# Side-chain requirements of a nanobody against an Lrp/AsnC family regulator

A surface that mixes hydrocarbon with charge poses an awkward problem: a binder must cover the nonpolar groups without stranding the polar ones away from water. The site considered here, on an Lrp/AsnC family leucine-responsive transcriptional regulator from Pseudomonadota, is such a surface. It comprises a helical stretch, in which leucines lie among glutamate and arginine side chains, and a neighbouring β-strand.

Target sequence: MPNTRLDAIDRRILAALQRDARLSNVQLAEEVNLSPSPCLRRVRQLEAEGLIRGYHAELDRGGVGLGLTVFVGVKVERHHEAEANAFREAVVALPEVISAHLVSGESDFLLQVVVADLAAYERFLTGTLLRLPGVSDIRSNFAIQSVKEHGPLPLTQPEDKGRSP

Starting nanobody (VHH) sequence: QVQLQESGGGLVQPGGSLRLSCAASGFLPGSTIMSWVRQAPGEGREWVSAILVRDDETYYADSVKGRFTIARDNVKNTLYLLMDSLKSDDTAVYYCARLYVDEEAGTGKLIWGQGTQVTVSS

Computed backbone of the complex, before any changes:
């Protein structure tokens, strides 16, 4: 895993890349007060250590025809290891499900489903989700308005308390 | 408040037929999916069939395809499951379920009936 702890320059590199991953190495180096060669080495190290897990385009869902987001709580009957594993494996394979979490509370899983519209969601429920093993309850919460979707991870150091009240 | 009540279960010989009904009472403004689920003794729930209200598209579990038919009567607000060529493996309590979607509230909830027993024995 990582050979060193993140220093302040590494944190600034990560923050800049979370804001704009298409910065050139020269632009990134300028932002973090390094020359280009040491900046590139730090970026390559962060990638090699797995702290930077990848780079992805963020898409406008409505613009690509996927205008309905639904947060779906699913209860799976009997928390037997085999049934829970079967549900997890099936859900991972579903392209309509863009995230899935095993959660605490009344539901066992919380899914984020993205489809074109309500008709598509109904077909997904009927043809796919309701058929998965052990499903005993489904609660759908439709996203009426997206307020914030993908915020950057906050990289403030614990001792960074210079802000006055 | 919505209540679902199944009927039409009973004892039948293998190869026989039954028709299950599920009547809804109370206000039911947003039912979009109606379905049948069964539970055999000592087993988990098994999804059987569903129908989309929007266009009456039907779906069946592989274990019942060709033998069971789901249908609804919009006037009576009733869901049916016509079961033919029954086997001992079809013995179970059969539940109807409806997905209620409240678009104004932005929520959906699955509502279950009380179940009706189907027993297939020689």
């Amino acid at each position: 895993m990582p050979n060193t702890r993140l220093d302040a320059i590494d944190r600034r590199i990560l923050a800049a890349l979370q804001r704009d991953a298409r910065l050139s190495n020269v632009q990134l180096a300028e932002e973090v007060n390094l020359s280009p060669s040491p900046c590139l080495r730090r970026v390559r190290q962060l990638e090699a250590e797995g702290l930077i897990r990848g780079y992805h385009a963020e898409l406008d869902r409505g613009g690509v025809g996927l205008g309905l987001t639904v947060f779906v709580g699913v209860k799976v009957e009997r928390h037997h290891e085999a049934e829970a594993n079967a549900f997890r494996e099936a859900v991972v394979a579903l392209p309509e499900v863009i995230s899935a979490h095993l959660v605490s509370g009344e539901s066992d899983f919380l899914l984020q489903v993205v489809v074109a519209d309500l008709a598509a969601y109904e077909r997904f429920l009927t043809g796919t989700l309701l058929r998965l093993p052990g499903v005993s309850d489904i609660r759908s919460n439709f996203a009426i308005q997206s307020v914030k979707e993908h915020g950057p991870l906050p990289l403030t150091q614990p001792e960074d308390k210079g802000r006055s009240p | 408040q919505v209540q679902l009540q199944e009927s039409g279960g009973g004892l039948v010989q293998p190869g026989g037929s039954l028709r299950l009904s599920c009547a809804a009472s109370g206000f039911l403004p947003g039912s979009t999916i109606m379905s049948w689920v069964r539970q055999a003794p000592g087993e988990g729930r098994e999804w059987v069939s569903a129908i989309l209200v929007r266009d009456d598209e039907t779906y069946y579990a592989d274990s019942v395809k060709g033998r069971f038919t789901i249908a609804r009567d919009n006037v009576k607000n009733t869901l049916y499951l016509l079961m033919d060529s029954l086997k001992s493996d079809d013995t179970a309590v059969y539940y109807c379920a409806r997905l209620y979607v409240d678009e104004e509230a932005g929520t959906g909830k699955l509502i279950w009936g009380q179940g009706t027993q189907v027993t297939v024995s020689s």

All structures and binding effects described here are computed, and none has been measured. Residues are numbered sequentially along each chain, not by an antibody scheme. Each variant is compared with the parent, meaning the best design up to that point.

## CDR1 and CDR2 against the target helix

Carrying Glu57→Lys, the binder is predicted to bind less well than the parent. Glu57, in CDR2, has no steady contact with the target, and the variant cannot be placed reliably, so contacts do not explain the loss. Reversing the charge may be unfavourable near target Arg123.

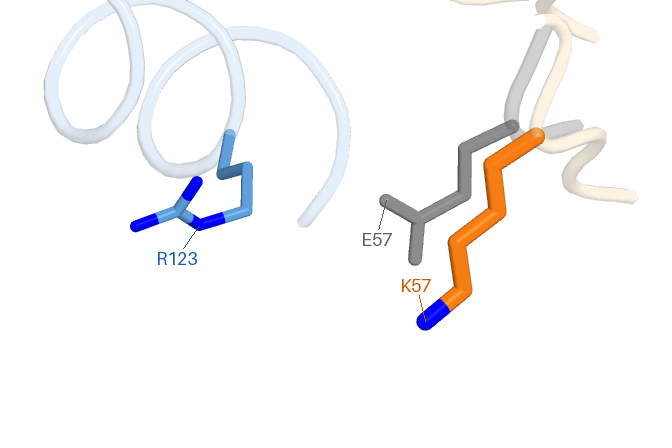
Binder Glu57→Lys near target Arg123, with the old side chain in gray, the new one in orange and the target in blue. Here and below, any dashes link polar atoms that lie close in one sampled model; some don't hold up in repeat predictions, and the text doesn't count them.

Relative to the parent, Ala50→Thr weakens the modelled association. The CDR2 alanine only grazes target Thr126, and the variant's binding geometry is uncertain. A larger, β-branched side chain may fit poorly in the space that the methyl group occupies.

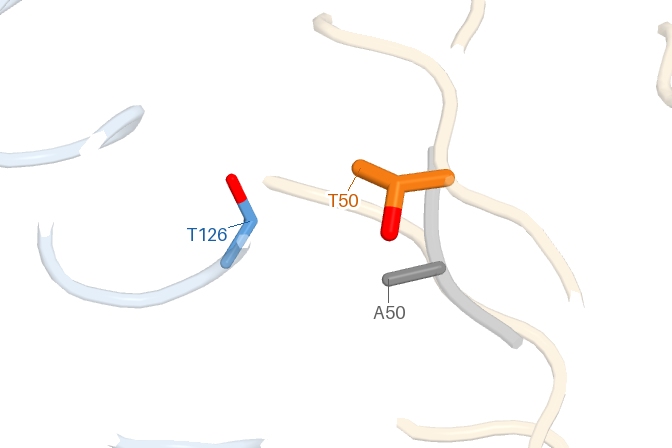
Binder Ala50→Thr beside target Thr126.

The predicted effect of Arg54→Phe, also in CDR2, is an impairment. The arginine rests against target Ala119 and forms a salt bridge with target Glu122. No dependable model of the variant complex emerges, but a phenyl ring cannot supply that charge pairing.

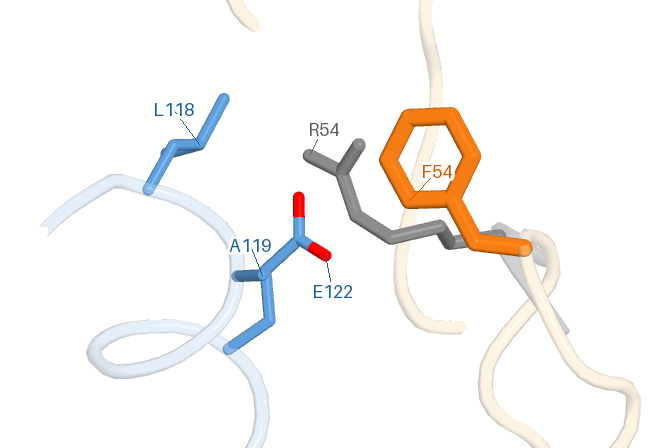
Binder Arg54→Phe with target Leu118, Ala119 and Glu122.

Variant Tyr59→Arg shows a loss in computed affinity. The CDR2 tyrosine lies against target Thr126, whereas the arginine's position is unresolved. The edit plausibly gives up a flat packing surface while bringing positive charge toward target Arg123.

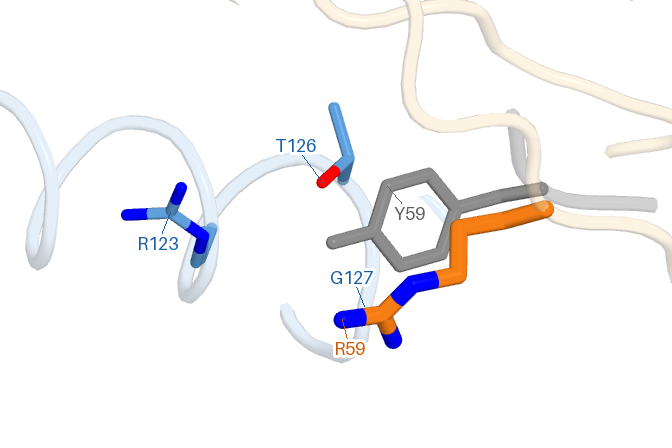
Binder Tyr59→Arg with target Arg123, Thr126 and Gly127.

Within the binder, Arg54→Met decreases the expected affinity. Methionine is long and flexible like arginine but cannot form the salt bridge to target Glu122, and this complex too is uncertain. With both an aromatic and a flexible neutral replacement faring worse, the charge is probably what matters.

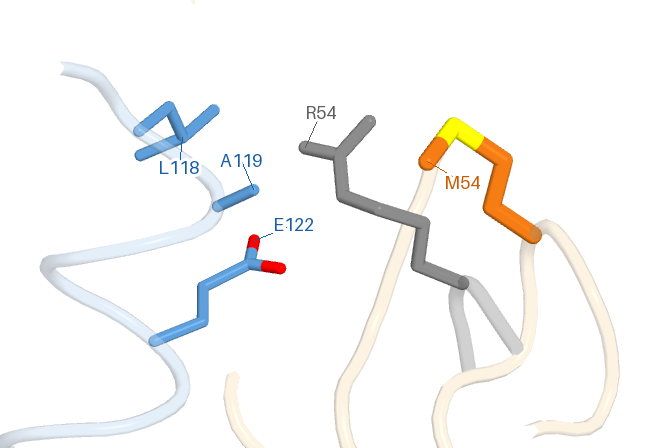
Binder Arg54→Met with target Leu118, Ala119 and Glu122.

With Thr32→Val in CDR1, the binder is impaired in predicted binding. Thr32 sits against target Glu122 in the parent, and the variant yields no trustworthy arrangement. Valine has nearly the same shape, which suggests that the threonine hydroxyl is useful, either beside the carboxylate or within its own loop.

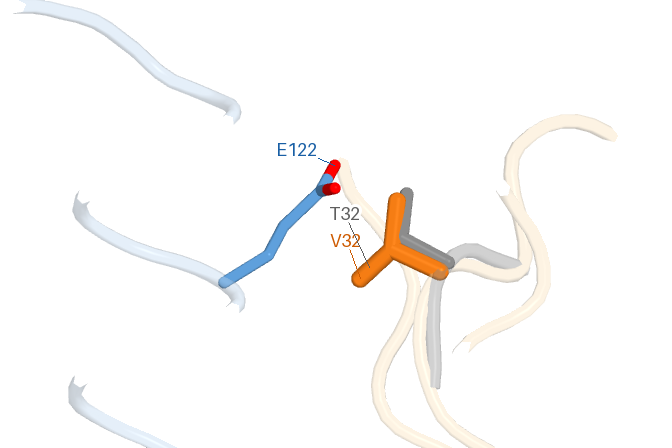
Binder Thr32→Val beside target Glu122.

Compared with the parent, Ile33→Lys weakens the computed association. This CDR1 isoleucine contacts target Glu122, Leu125 and Leu130, while the lysine's contacts cannot be assigned with confidence. Although lysine could in principle pair with the glutamate, placing a charge among the leucines probably costs more.

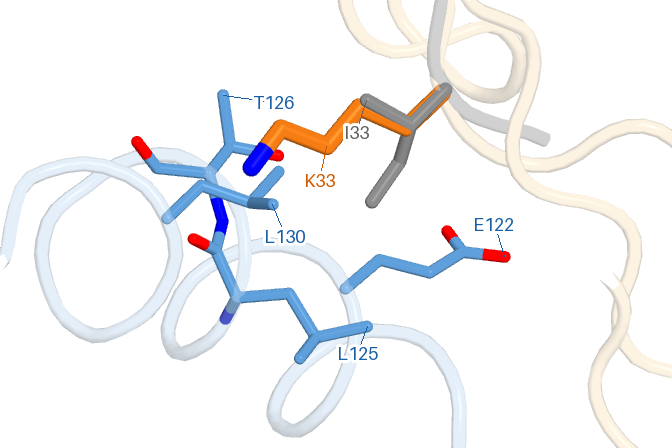
Binder Ile33→Lys, laid onto the parent's pose, with target Glu122, Leu125, Thr126 and Leu130.

For Ile33→Phe, the prediction is an impairment. The side chain facing target Leu125 and Leu130 remains nonpolar, yet the variant has no well-defined binding mode. Hydrophobicity alone thus seems insufficient, and a rigid ring may be too bulky here. None of these edits is kept, so the starting design remains the parent.

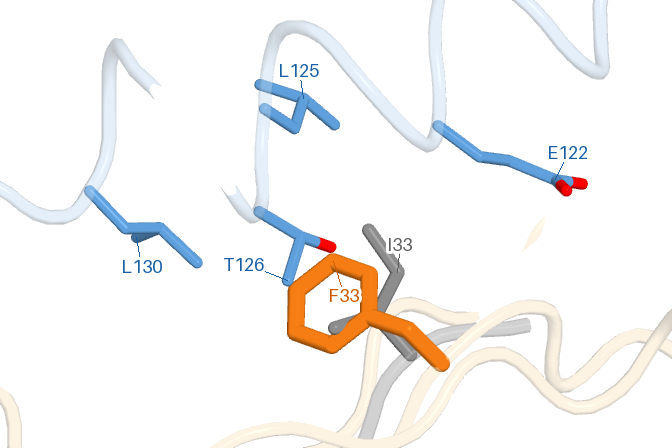
Binder Ile33→Phe with target Glu122, Leu125, Thr126 and Leu130.

## CDR3 between helix and strand

Variant Leu99→Phe shows a large gain in predicted affinity. The CDR3 leucine contacts target Leu125, and phenylalanine keeps that contact while also reaching target Tyr121. The ring probably fills a nonpolar space that leucine leaves partly open, outweighing the lost contact between binder Glu103 and target Leu118. This variant becomes the parent.

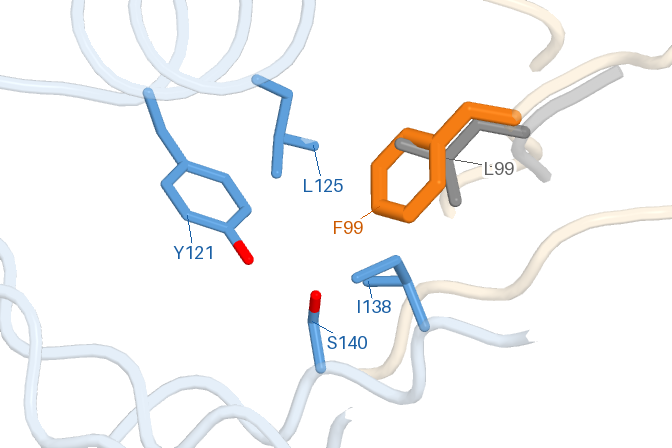
Binder Leu99→Phe with target Tyr121, Leu125, Ile138 and Ser140.

Within CDR3, Gly106→Ala increases the binder's computed affinity. Both residues form a main-chain hydrogen bond with target Phe142, and the added methyl group also meets target Ile144. This extra nonpolar contact appears to compensate for losses elsewhere: the hydrogen bond from the backbone of binder Arg45 to target Glu77, and the contact of binder Leu52 with target Arg123. The edit is carried forward alongside Phe99.

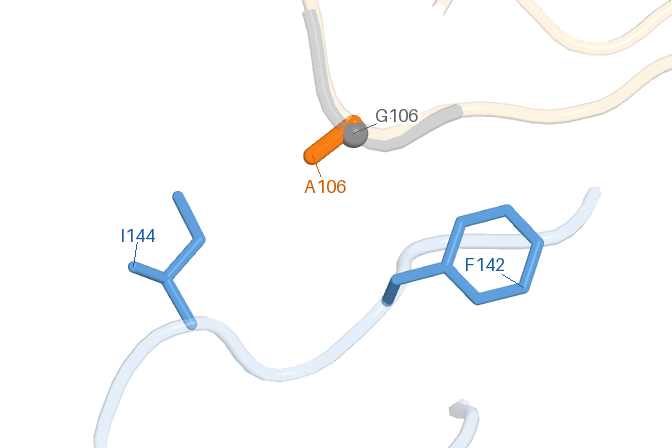
Binder Gly106→Ala with target Phe142 and Ile144.

Carrying Lys109→Ser, the binder is essentially unchanged in predicted binding. The lysine only brushes target Ile138, and serine is similarly peripheral to target Ile138 and Arg139, so neither side chain seems to contribute much. The main-chain hydrogen bond between binder Leu110 and target Ile138 is lost without evident penalty. The parent retains Lys109.

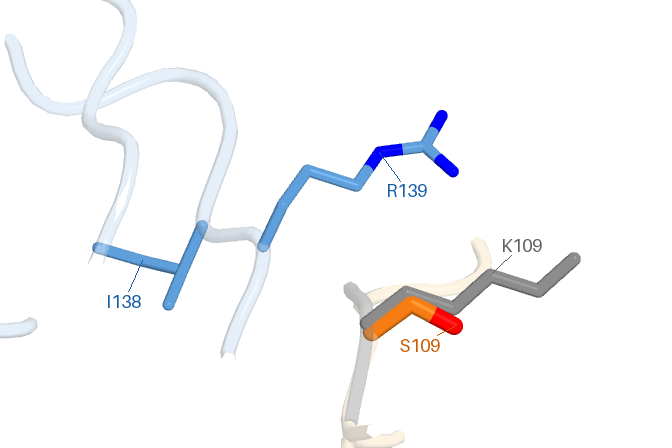
Binder Lys109→Ser with target Ile138 and Arg139.

## CDR2 at the middle of the helix

Relative to the parent, Leu52→Lys greatly weakens the modelled association. The leucine lies against target Glu122, which might seem an inviting partner for lysine, but the new positive charge ends up close to target Arg123. Binder Arg54 also loses its contact with target Ala119. Repulsion and lost packing are the likely causes, a reminder that a charged side chain responds to all its neighbours. Leu52 stays.

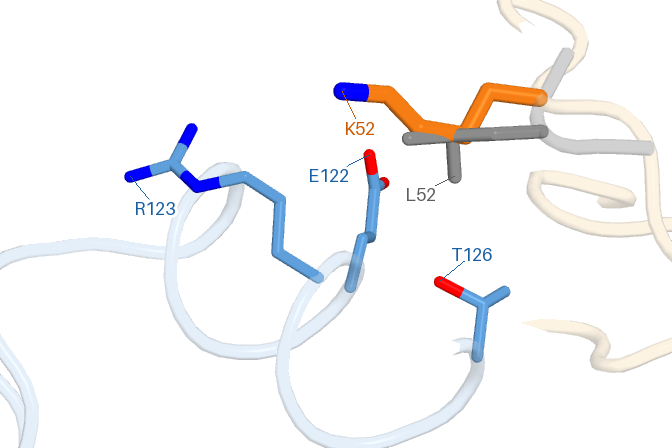
Binder Leu52→Lys with target Glu122, Arg123 and Thr126.

## CDR3 along the target strand

The computed effect of Gly108→Tyr is a severe impairment. The glycine's main-chain hydrogen bond to target Ser140 survives, and tyrosine adds contacts with target Leu118, Glu122, Leu125 and Phe142, including a hydrogen bond to the glutamate. Around it, however, binder Phe99 trades target Tyr121 for Leu130, binder Thr32 leaves target Glu122, and binder Ile33 leaves target Leu130, while binder Thr107 meets target Asn141. The ring appears to gain its contacts by displacing better ones, and the edit is not kept.

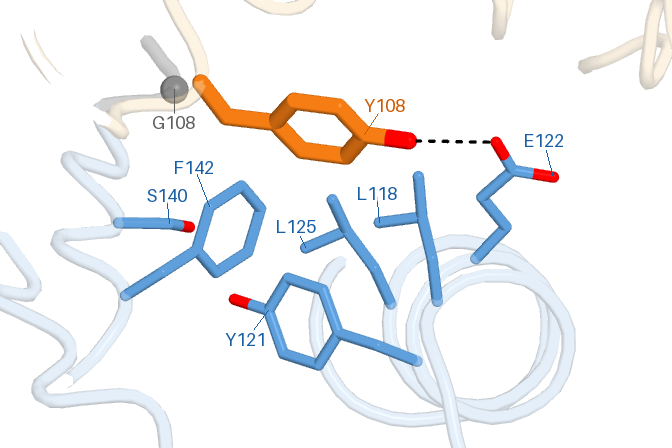
Binder Gly108→Tyr with target Leu118, Tyr121, Glu122, Leu125, Ser140 and Phe142.

Variant Leu110→Phe gains in predicted affinity. Both side chains contact target Leu130 and Ile138, although the main-chain hydrogen bond to Ile138 is absent with phenylalanine. In the binder framework, Arg45 now lies against target Ser136 and hydrogen-bonds to its backbone, Trp112 loses its own bond to that backbone, and Trp47 gains one to the backbone of target Val135. Contacts of binder Ile33 with target Leu130 and of binder Trp47 with target Arg131 disappear. The benefit may come from fuller coverage of the nonpolar patch, from the resettled framework, or from both. This variant becomes the parent.

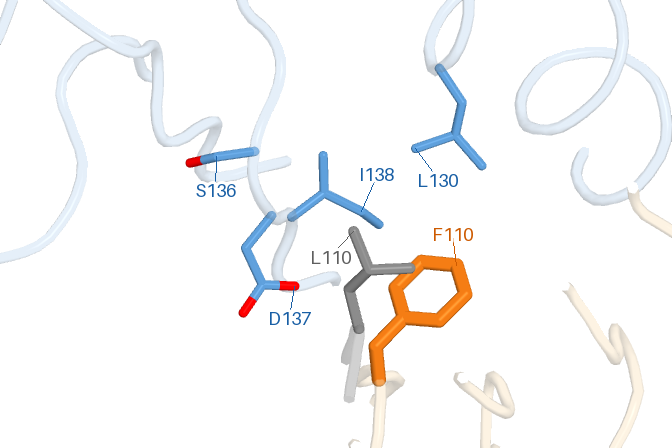
Binder Leu110→Phe with target Leu130, Ser136, Asp137 and Ile138.

Within the binder, Gly108→Thr sharply decreases the expected affinity. Threonine preserves the main-chain bond to target Ser140, adds another hydrogen bond to that residue and touches target Phe142, so the contacts do not account for the loss. Taken with the tyrosine result, it suggests that this position needs the small size or backbone freedom of glycine, which is retained.

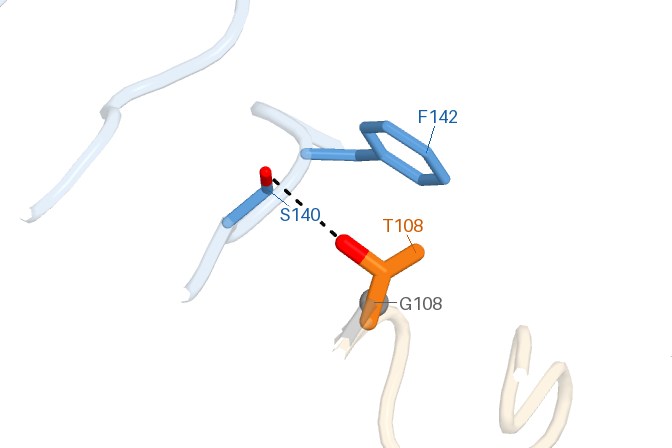
Binder Gly108→Thr with target Ser140 and Phe142.

With Lys109→Phe, the binder is predicted to bind about as well as the parent. Lysine makes only glancing contact with target Ile138 and Arg139, whereas the ring settles against Arg139. Because serine is likewise neutral in effect, this side chain probably lies at the margin of the interface, where added contact is worth little. The edit is not adopted.

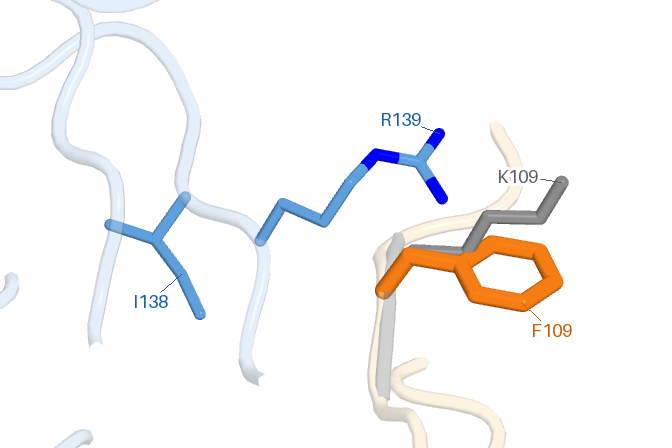
Binder Lys109→Phe with target Ile138 and Arg139.

For Thr107→Asn, the prediction is no appreciable change. Threonine and asparagine both skim target Ser140, Asn141 and Phe142 without engaging them closely, consistent with a position that tolerates either small polar side chain. The parent keeps Thr107.

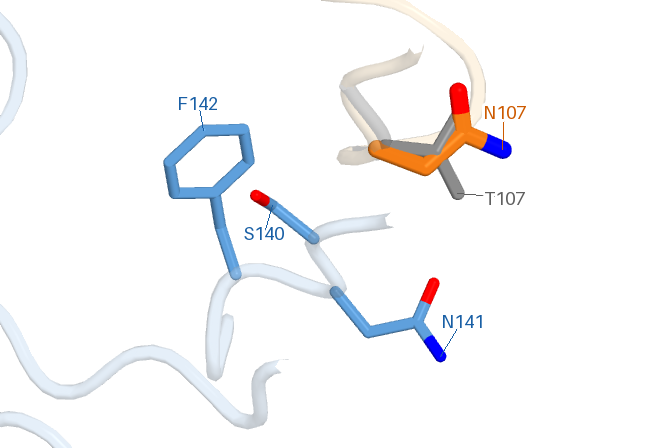
Binder Thr107→Asn with target Ser140, Asn141 and Phe142.

## The interface as a whole

The best design of the series combines Leu99→Phe, Gly106→Ala and Leu110→Phe, all in CDR3. It is predicted to bind far better than the starting design, and its interface is modelled with confidence.

Final sequence: QVQLQESGGGLVQPGGSLRLSCAASGFLPGSTIMSWVRQAPGEGREWVSAILVRDDETYYADSVKGRFTIARDNVKNTLYLLMDSLKSDDTAVYYCARFYVDEEAATGKFIWGQGTQVTVSS

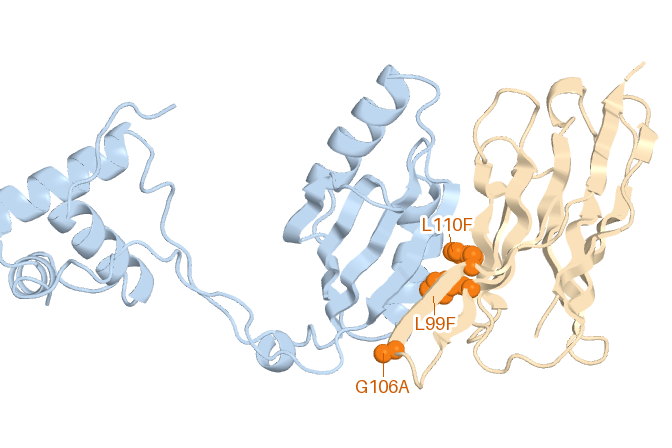
The whole final complex, with the target in pale blue, the binder in pale orange and the side chains that differ from the start as orange spheres.

The predictions favour a binder that covers the nonpolar surface between helix and strand with aromatic rings. Binder Phe99 meets target Tyr121, Leu125 and Ile138, and binder Phe110 meets target Leu130 and Ile138. Along the strand they favour small residues that pair through the backbone: binder Gly108 opposite target Ser140, and binder Ala106 opposite target Phe142, with its methyl group against target Ile144. Binder positions 107 and 109 are indifferent to the replacements tried.

On the helix, the preferred arrangement pairs binder Arg54 with target Glu122 and surrounds that glutamate with the binder's polar Thr32 and aliphatic Ile33 and Leu52. The binder's small Ala50 and aromatic Tyr59 cover target Thr126. Framework contacts, including a salt bridge from binder Asp62 to target Arg131, complete the modelled interface but are not tested by any edit.

The predictions disfavour new positive charge at binder positions 33, 52, 57 and 59, removal of the charge at 54 or the hydroxyl at 32, and added bulk at 33, 50 and especially 108. A larger side chain appears to help only where the target has room for it, and additional contacts do not by themselves improve predicted binding.